# A nanobody loop against antibiotic biosynthesis monooxygenase

The starting design is a nanobody that reaches its largely hydrophobic CDR3 loop between the helices and strands of a bacterial antibiotic biosynthesis monooxygenase. Nothing here is measured: all structures and binding effects are computational predictions.

Target sequence: MVVVVFRSRLKEGGEAELGKVGMRMYELASAMPGFLSYKDFVAEDGENVSIIEFDSIETVDAWREHPEHREAQRRARTEFFTEYQIQVCTPVRERAFKG

Starting nanobody: QVQLVETGGGLVQPGGSLRLSCTASGYSIILYYMNWVRQAPGKGLEWLSGISGRRGNTYYVDSVKGRFTISRDNAKNTLYLQMNSLQPDDTAVYFCARFSLALILFGGIAYWGQGTQVTVSS

A model of the two together, with the target as the first chain:
Amino acid sequence: MVVVVFRSRLKEGGEAELGKVGMRMYELASAMPGFLSYKDFVAEDGENVSIIEFDSIETVDAWREHPEHREAQRRARTEFFTEYQIQVCTPVRERAFKG
Amino acid sequence: QVQLVETGGGLVQPGGSLRLSCTASGYSIILYYMNWVRQAPGKGLEWLSGISGRRGNTYYVDSVKGRFTISRDNAKNTLYLQMNSLQPDDTAVYFCARFSLALILFGGIAYWGQGTQVTVSS
């Protein structure tokens, strides 16, 4: 299992294309197995953090290699985000509780 | 847990109007980019409109601009789509959705309602 931590801030006006590009990315990802889960958080200062789980690093790498995703990544730096950081992680230790 | 429930669909004559509602639970809609998407019979998903976080900026696909209006009532945690001048081509299942910003780079990251049917016929 691989955990991706994506931290970002949206560029002012970046919402205009987010819907169309996001819908296209959603359609592409539904054809690529190995996605497990995600959750988004918004900090008080407006920073967005996404925690995303994939079954393997191969799944993450296959997604990164898709031509339309490579184009979206290129656009992310110029059209969508003022900043972002991606950390691709393997859990070293896990414990969970559910009441 | 995140839940989105659409209501307000139905049968309407060409030129008519409907207002769709989407009530969210498990989170506050003011914090996230909320969207309307539709799927016509035998077709793919079409993004229609979105409303951004606290600022409430609104966005539309060209085909509905001027006819559809997205809005929200933050106290009721409810998203709306006012649809005017409806035509047969607007017949579809309409979904509300919360898009993650991560969707741009990682895909597959959205919460969806179950949808509400809108049928426009004479």

Binder residues 101 to 106 make many of the contacts, while framework residues V37, L45, W47 and W112 cover the target helix around M23. Numbering is sequential along each chain, not an antibody scheme. Below, substituted positions always belong to the binder, and the residues they touch to the target.

## CDR3 along the strands

What happens with Y to F at position 33, L to N at position 101 and I to R at position 109? Y33 rests on L18, L101 on L10, N48 and F81, and I109 on F35, Y38 and I52.

Predicted affinity rises, and this variant becomes the parent sequence, on which new substitutions are made. N101 keeps leucine's neighbors and adds a hydrogen bond to S8, F33 adds E15, and R109 releases I52. Giving the target's serine a polar partner plausibly helps, though any of the three could contribute.

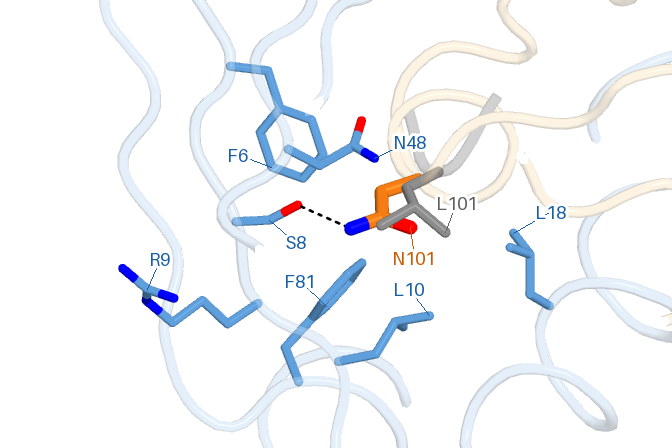
L to N at position 101 near target S8, L10 and N48, with the old side chain gray, the new one orange and target residues blue. Dashes in these pictures mark polar contacts in a single prediction; the discussion ignores those that don't recur across predictions.

How about L to V at position 105 with F to E at position 106? L105 touches F6, Q73, A76 and Y84, while F106 touches V4, F6, I52 and I86.

Predicted affinity is essentially unchanged, so the parent sequence stays. V105 retains F6 and Q73, and E106 gives up F6 and I52 but forms a salt bridge with R64. The charge pair may offset the lost packing.

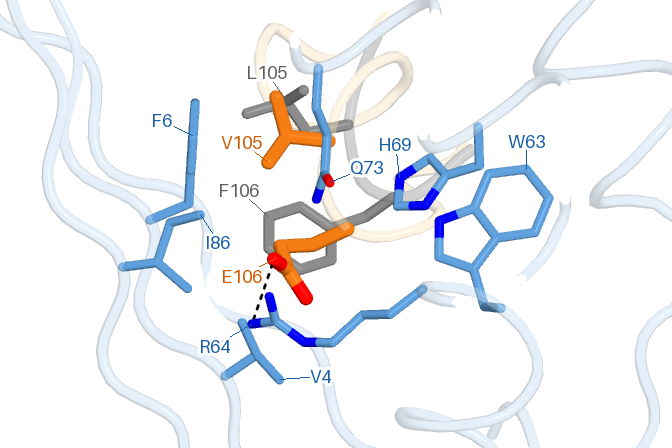
L to V at position 105 and F to E at position 106, near target F6, R64 and I86.

What follows from A to H at position 102 and F to I at position 106? A102 sits against F6 and Y38, sharing F6 with the binder's F106.

The predicted effect is strongly negative. H102 hydrogen-bonds to S8 and S50, while I106 loses V4 and I86. Histidine may be too bulky here, whatever bonds it adds.

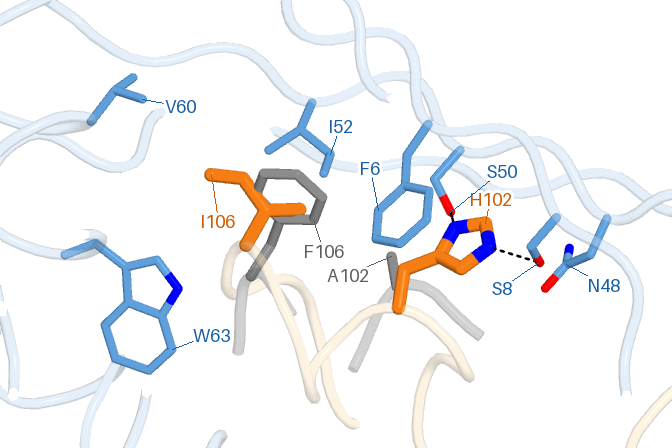
A to H at position 102 and F to I at position 106, near target F6, S8, S50 and I52.

## CDR3 between helix and sheet

What comes of R to K at position 54, Y to F at position 59, S to I at position 100 and L to F at position 103? R54 grazes V42 through E44, Y59 and S100 hydrogen-bond to E15 and Y38 respectively, and L103 lies on G22 and Y26.

Predicted affinity falls sharply. Both hydrogen bonds go with the hydroxyls, F103 exchanges Y26 for L18, and binder W112 loses its bond to target Y26. Lost polar partners and added bulk are both plausible causes.

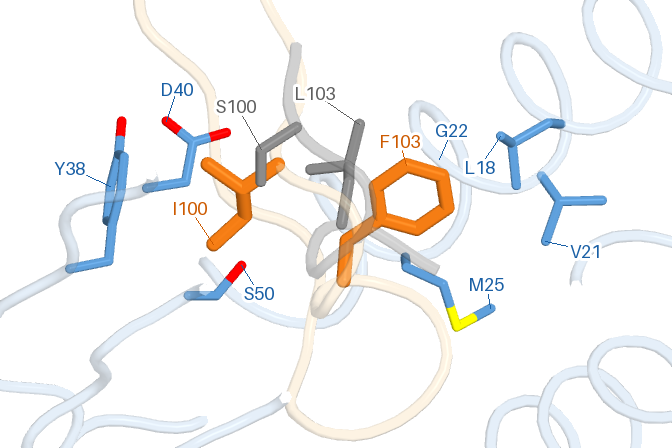
S to I at position 100 and L to F at position 103, near target L18, G22, Y38 and D40.

And F to Y at position 33, R to G at position 54, N to L at position 101 and I to F at position 104? F33 touches E15 and L18, R54 is peripheral, N101 bonds to S8, and I104 nestles among L18, V21 and F80.

This variant is computed to be very unfavorable. It has no reliable modelled placement, so contacts cannot explain the result.

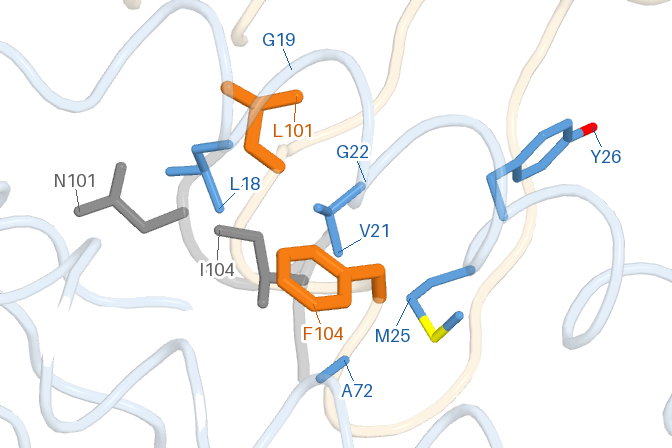
N to L at position 101 and I to F at position 104, with target L18, V21 and M25.

What about A to V at position 102 with G to L at position 107? A102 meets F6 and Y38, and G107 only brushes M25, Y26, A29 and W63.

Predicted affinity is far lower, and again the binding geometry is uncertain. Both positions may need to stay small, but that is conjecture.

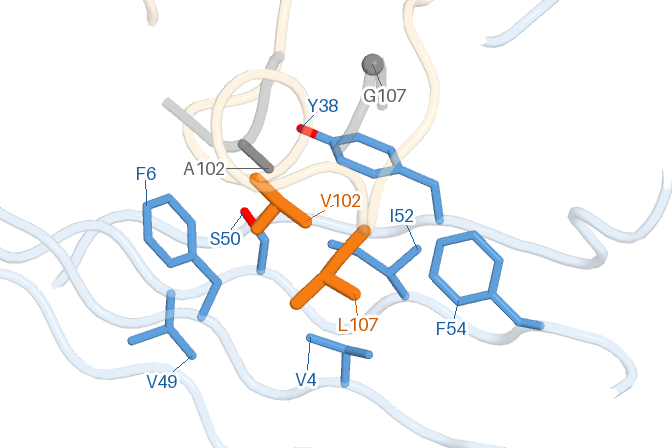
A to V at position 102 and G to L at position 107, laid onto the parent's pose near target F6, Y38 and I52.

Where do R to P at position 54, I to T at position 104 and R to K at position 109 lead? R54 skims the edge, I104 contacts L18, V21 and F80, and R109 lies on F35 and Y38.

Predicted affinity falls. P54 has no lasting contact, K109 keeps both aromatic neighbors, and T104 loses F80. A smaller, polar side chain probably suits that hydrophobic patch less well.

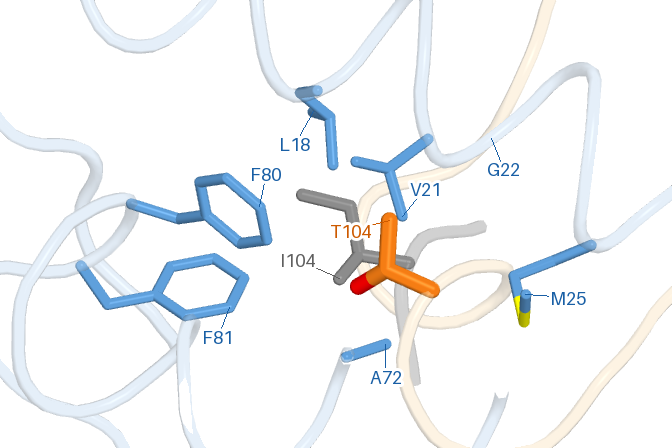
I to T at position 104, near target L18, V21 and F80.

## The CDR3 tip and CDR1

What if L to V at position 105 and F to E at position 106 come with Y to F at position 32 and R to P at position 109? L105 and F106 share F6, Y32 touches V42, and R109 covers F35 and Y38.

The predicted effect is negative. E106 again pairs with R64, F32 adds D40, and P109 keeps arginine's neighbors. Since the first two substitutions together are neutral, the cost likely comes from 32 or 109, perhaps through proline constraining the loop.

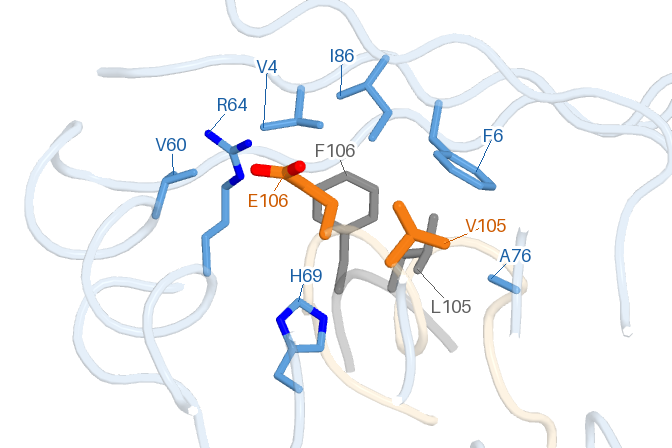
L to V at position 105 and F to E at position 106, near target V4, F6 and R64.

How does L to V at position 105 fare alongside N to L at position 101? L105 touches F6, Q73, A76 and Y84, and N101 bonds to S8.

Here predicted affinity falls steeply. V105 trades packing on Q73 and A76 for F81 and I86, while L101 gains L18 but loses the hydrogen bond. Extra hydrophobic contact seemingly cannot replace the asparagine, although valine may share the blame.

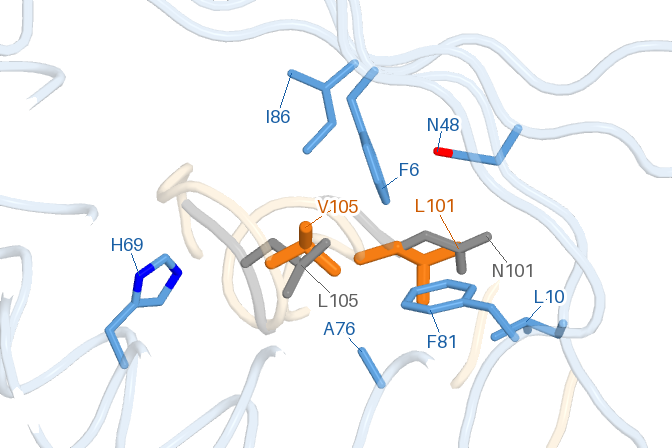
N to L at position 101 and L to V at position 105, near target F6, L10 and F81.

What results from Y to F at position 32, M to Q at position 34, R to K at position 55 and L to E at position 105? Y32 touches V42, M34 has no stable contact, R55 pairs with E12, and L105 lies among F6, Q73, A76 and Y84.

The combination is computed to be favorable and becomes the parent sequence. E105 keeps F6 and forms a salt bridge with R77, F32 adds D40, and K55 merely grazes E12. Glutamate may suit this partly polar site, packing with its stem while its tip finds a partner.

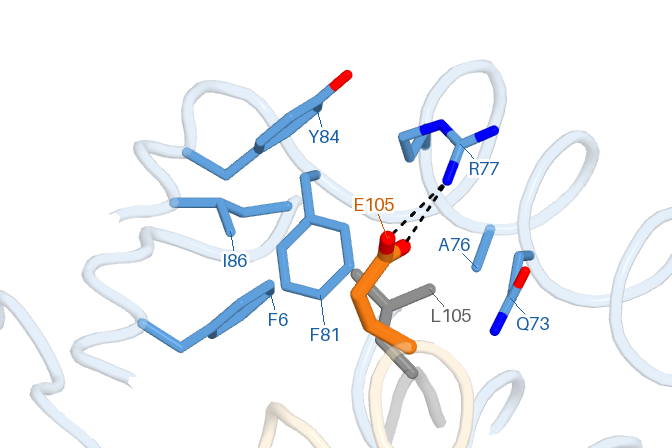
L to E at position 105, near target F6, Q73 and R77.

What do I to R at position 30 and F to L at position 106 do? I30 has no regular partner, whereas F106 now touches V4, F6, I52, F54, V60 and I86.

Predicted affinity is higher, and both substitutions join the parent sequence. L106 keeps I52 but otherwise moves to F35 and Y38, and R30 makes no steady contact. Binder E105 now hydrogen-bonds to target Q73, without the R77 bridge. The loop may settle more comfortably, though an indirect effect of R30 remains possible.

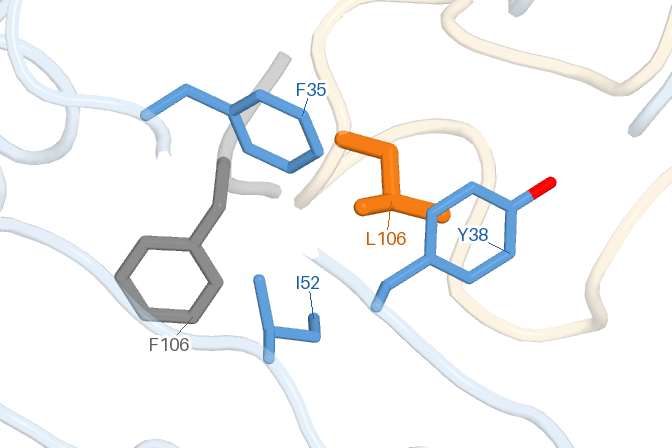
F to L at position 106 near target F35, Y38 and I52, with the old binder laid onto the new pose.

## The loop's flanks and center

How do F to Y at position 32 and Y to N at position 111 play out? F32 rests on D40 and V42, and Y111 on Y38.

Predicted affinity is much lower. Y32 exchanges D40 for F41, N111 loses touch with the target, and binder L106 leaves F35 and Y38. Reduced packing on those aromatic rings is a likely cost.

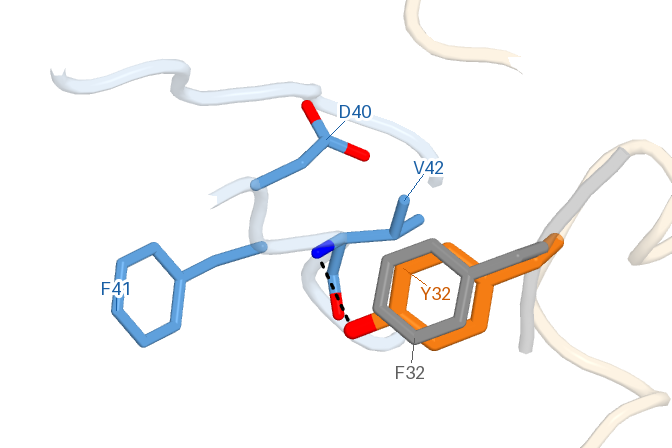
F to Y at position 32, near target D40, F41 and V42.

What about F to Y at position 33, S to R at position 52, N to H at position 101 and I to M at position 104? F33 and S52 touch E15, N101 bonds to S8, and I104 now contacts L18, V21, M25, A72, Q73 and F80.

The variant is computed to be strongly unfavorable. Y33 and R52 gain polar bonds to E15, and H101 still bonds to S8. However, H101 loses F81, M104 loses M25, A72 and Q73, and binder S100 loses its bonds to D40 and S50. The loop's fit appears to outweigh gains at the rim.

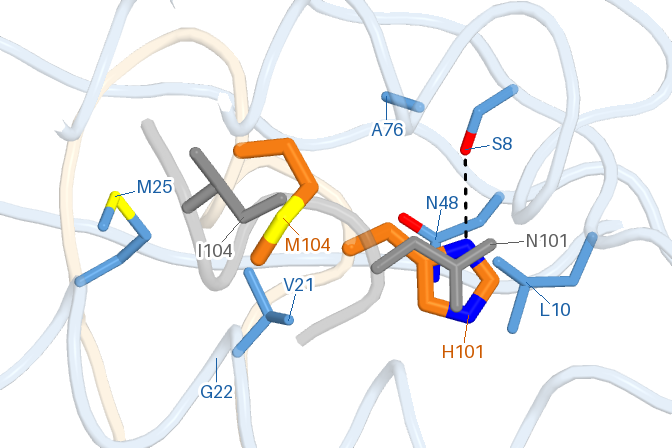
N to H at position 101 and I to M at position 104, near target S8, V21 and M25.

What happens with I to F at position 104 and E to Y at position 105? I104 lies against the helices, E105 touches F6 and Q73, and both make backbone hydrogen bonds with W63.

There is a large fall in predicted affinity. F104 loses L18 and M25, Y105 reaches V4, V60 and R64, and neither bonds to W63. The two rings may displace the loop.

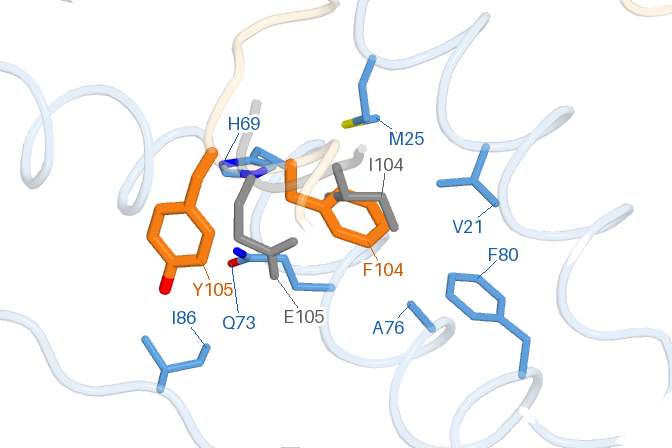
I to F at position 104 and E to Y at position 105, near target V21, Q73 and F80.

And S to P at position 28, N to L at position 101, E to V at position 105 and R to M at position 109? S28 has no stable contact, while N101, E105 and R109 hydrogen-bond to S8, Q73 and the M32 backbone respectively.

The predicted effect is heavily negative. L101 adds L18, V105 adds Y84 and M109 adds Y38, but these side chains cannot make the former hydrogen bonds, which probably matters more.

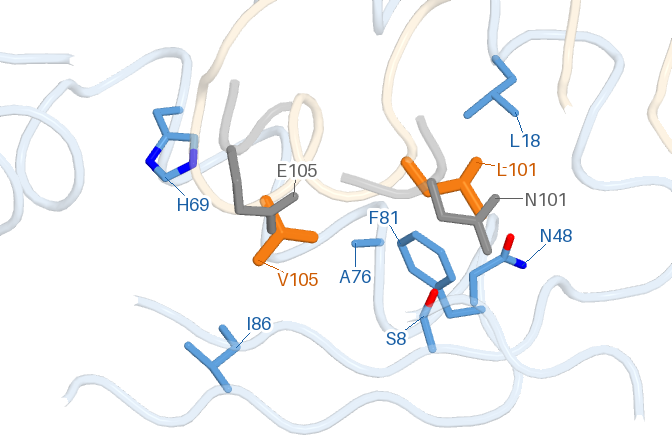
N to L at position 101 and E to V at position 105, near target S8, L18 and H69.

What comes of E to F at position 105, L to E at position 106 and R to V at position 109? E105 meets F6 and Q73, L106 covers F35, Y38 and I52, and R109 bonds to the M32 backbone.

Predicted affinity falls markedly. F105 packs broadly and E106 pairs with R64, but E106 abandons leucine's patch and V109 loses M32. The new contacts apparently fail to repay those losses.

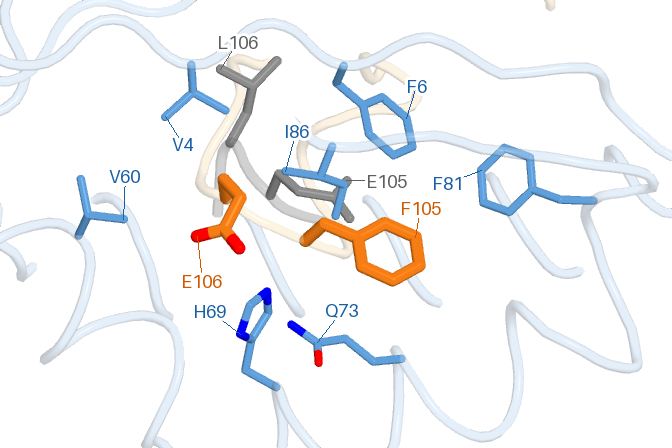
E to F at position 105 and L to E at position 106, near target V4, F6 and I86.

## The whole interface

The best design carries R30, F32, F33, Q34, K55, N101, E105, L106 and R109. Its predicted affinity is far higher than the starting design's, and its interface is modelled with confidence.

Final sequence: QVQLVETGGGLVQPGGSLRLSCTASGYSIRLFFQNWVRQAPGKGLEWLSGISGRKGNTYYVDSVKGRFTISRDNAKNTLYLQMNSLQPDDTAVYFCARFSNALIELGGRAYWGQGTQVTVSS

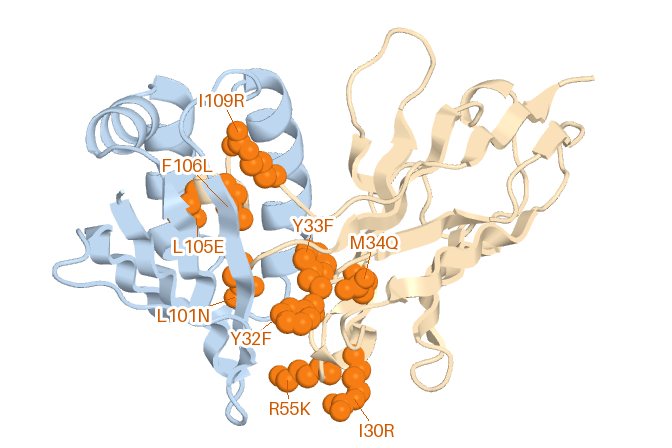
The final complex, with the target pale blue, the binder pale orange and side chains that differ from the start as orange spheres.

Because substitutions always come in groups, preferences at single positions are inferences. The predictions favor a CDR3 that mixes moderate hydrophobic bulk with well-placed polar groups. Small A102 sits on target F6, aliphatic L103 and I104 meet the helices, and L106 and aromatic Y111 cover target Y38, while the framework covers M23. Among polar binder residues, S100 bonds to D40 and S50, N101 to S8, E105 to Q73 and R109 to the M32 backbone.

The predictions disfavor variants that enlarge positions 100, 102 or 107, replace I104, remove the ring at 111, or exchange the loop's polar side chains for hydrophobic ones. An extra salt bridge or broader packing is not expected to help when it disturbs the fit of the rest of the loop.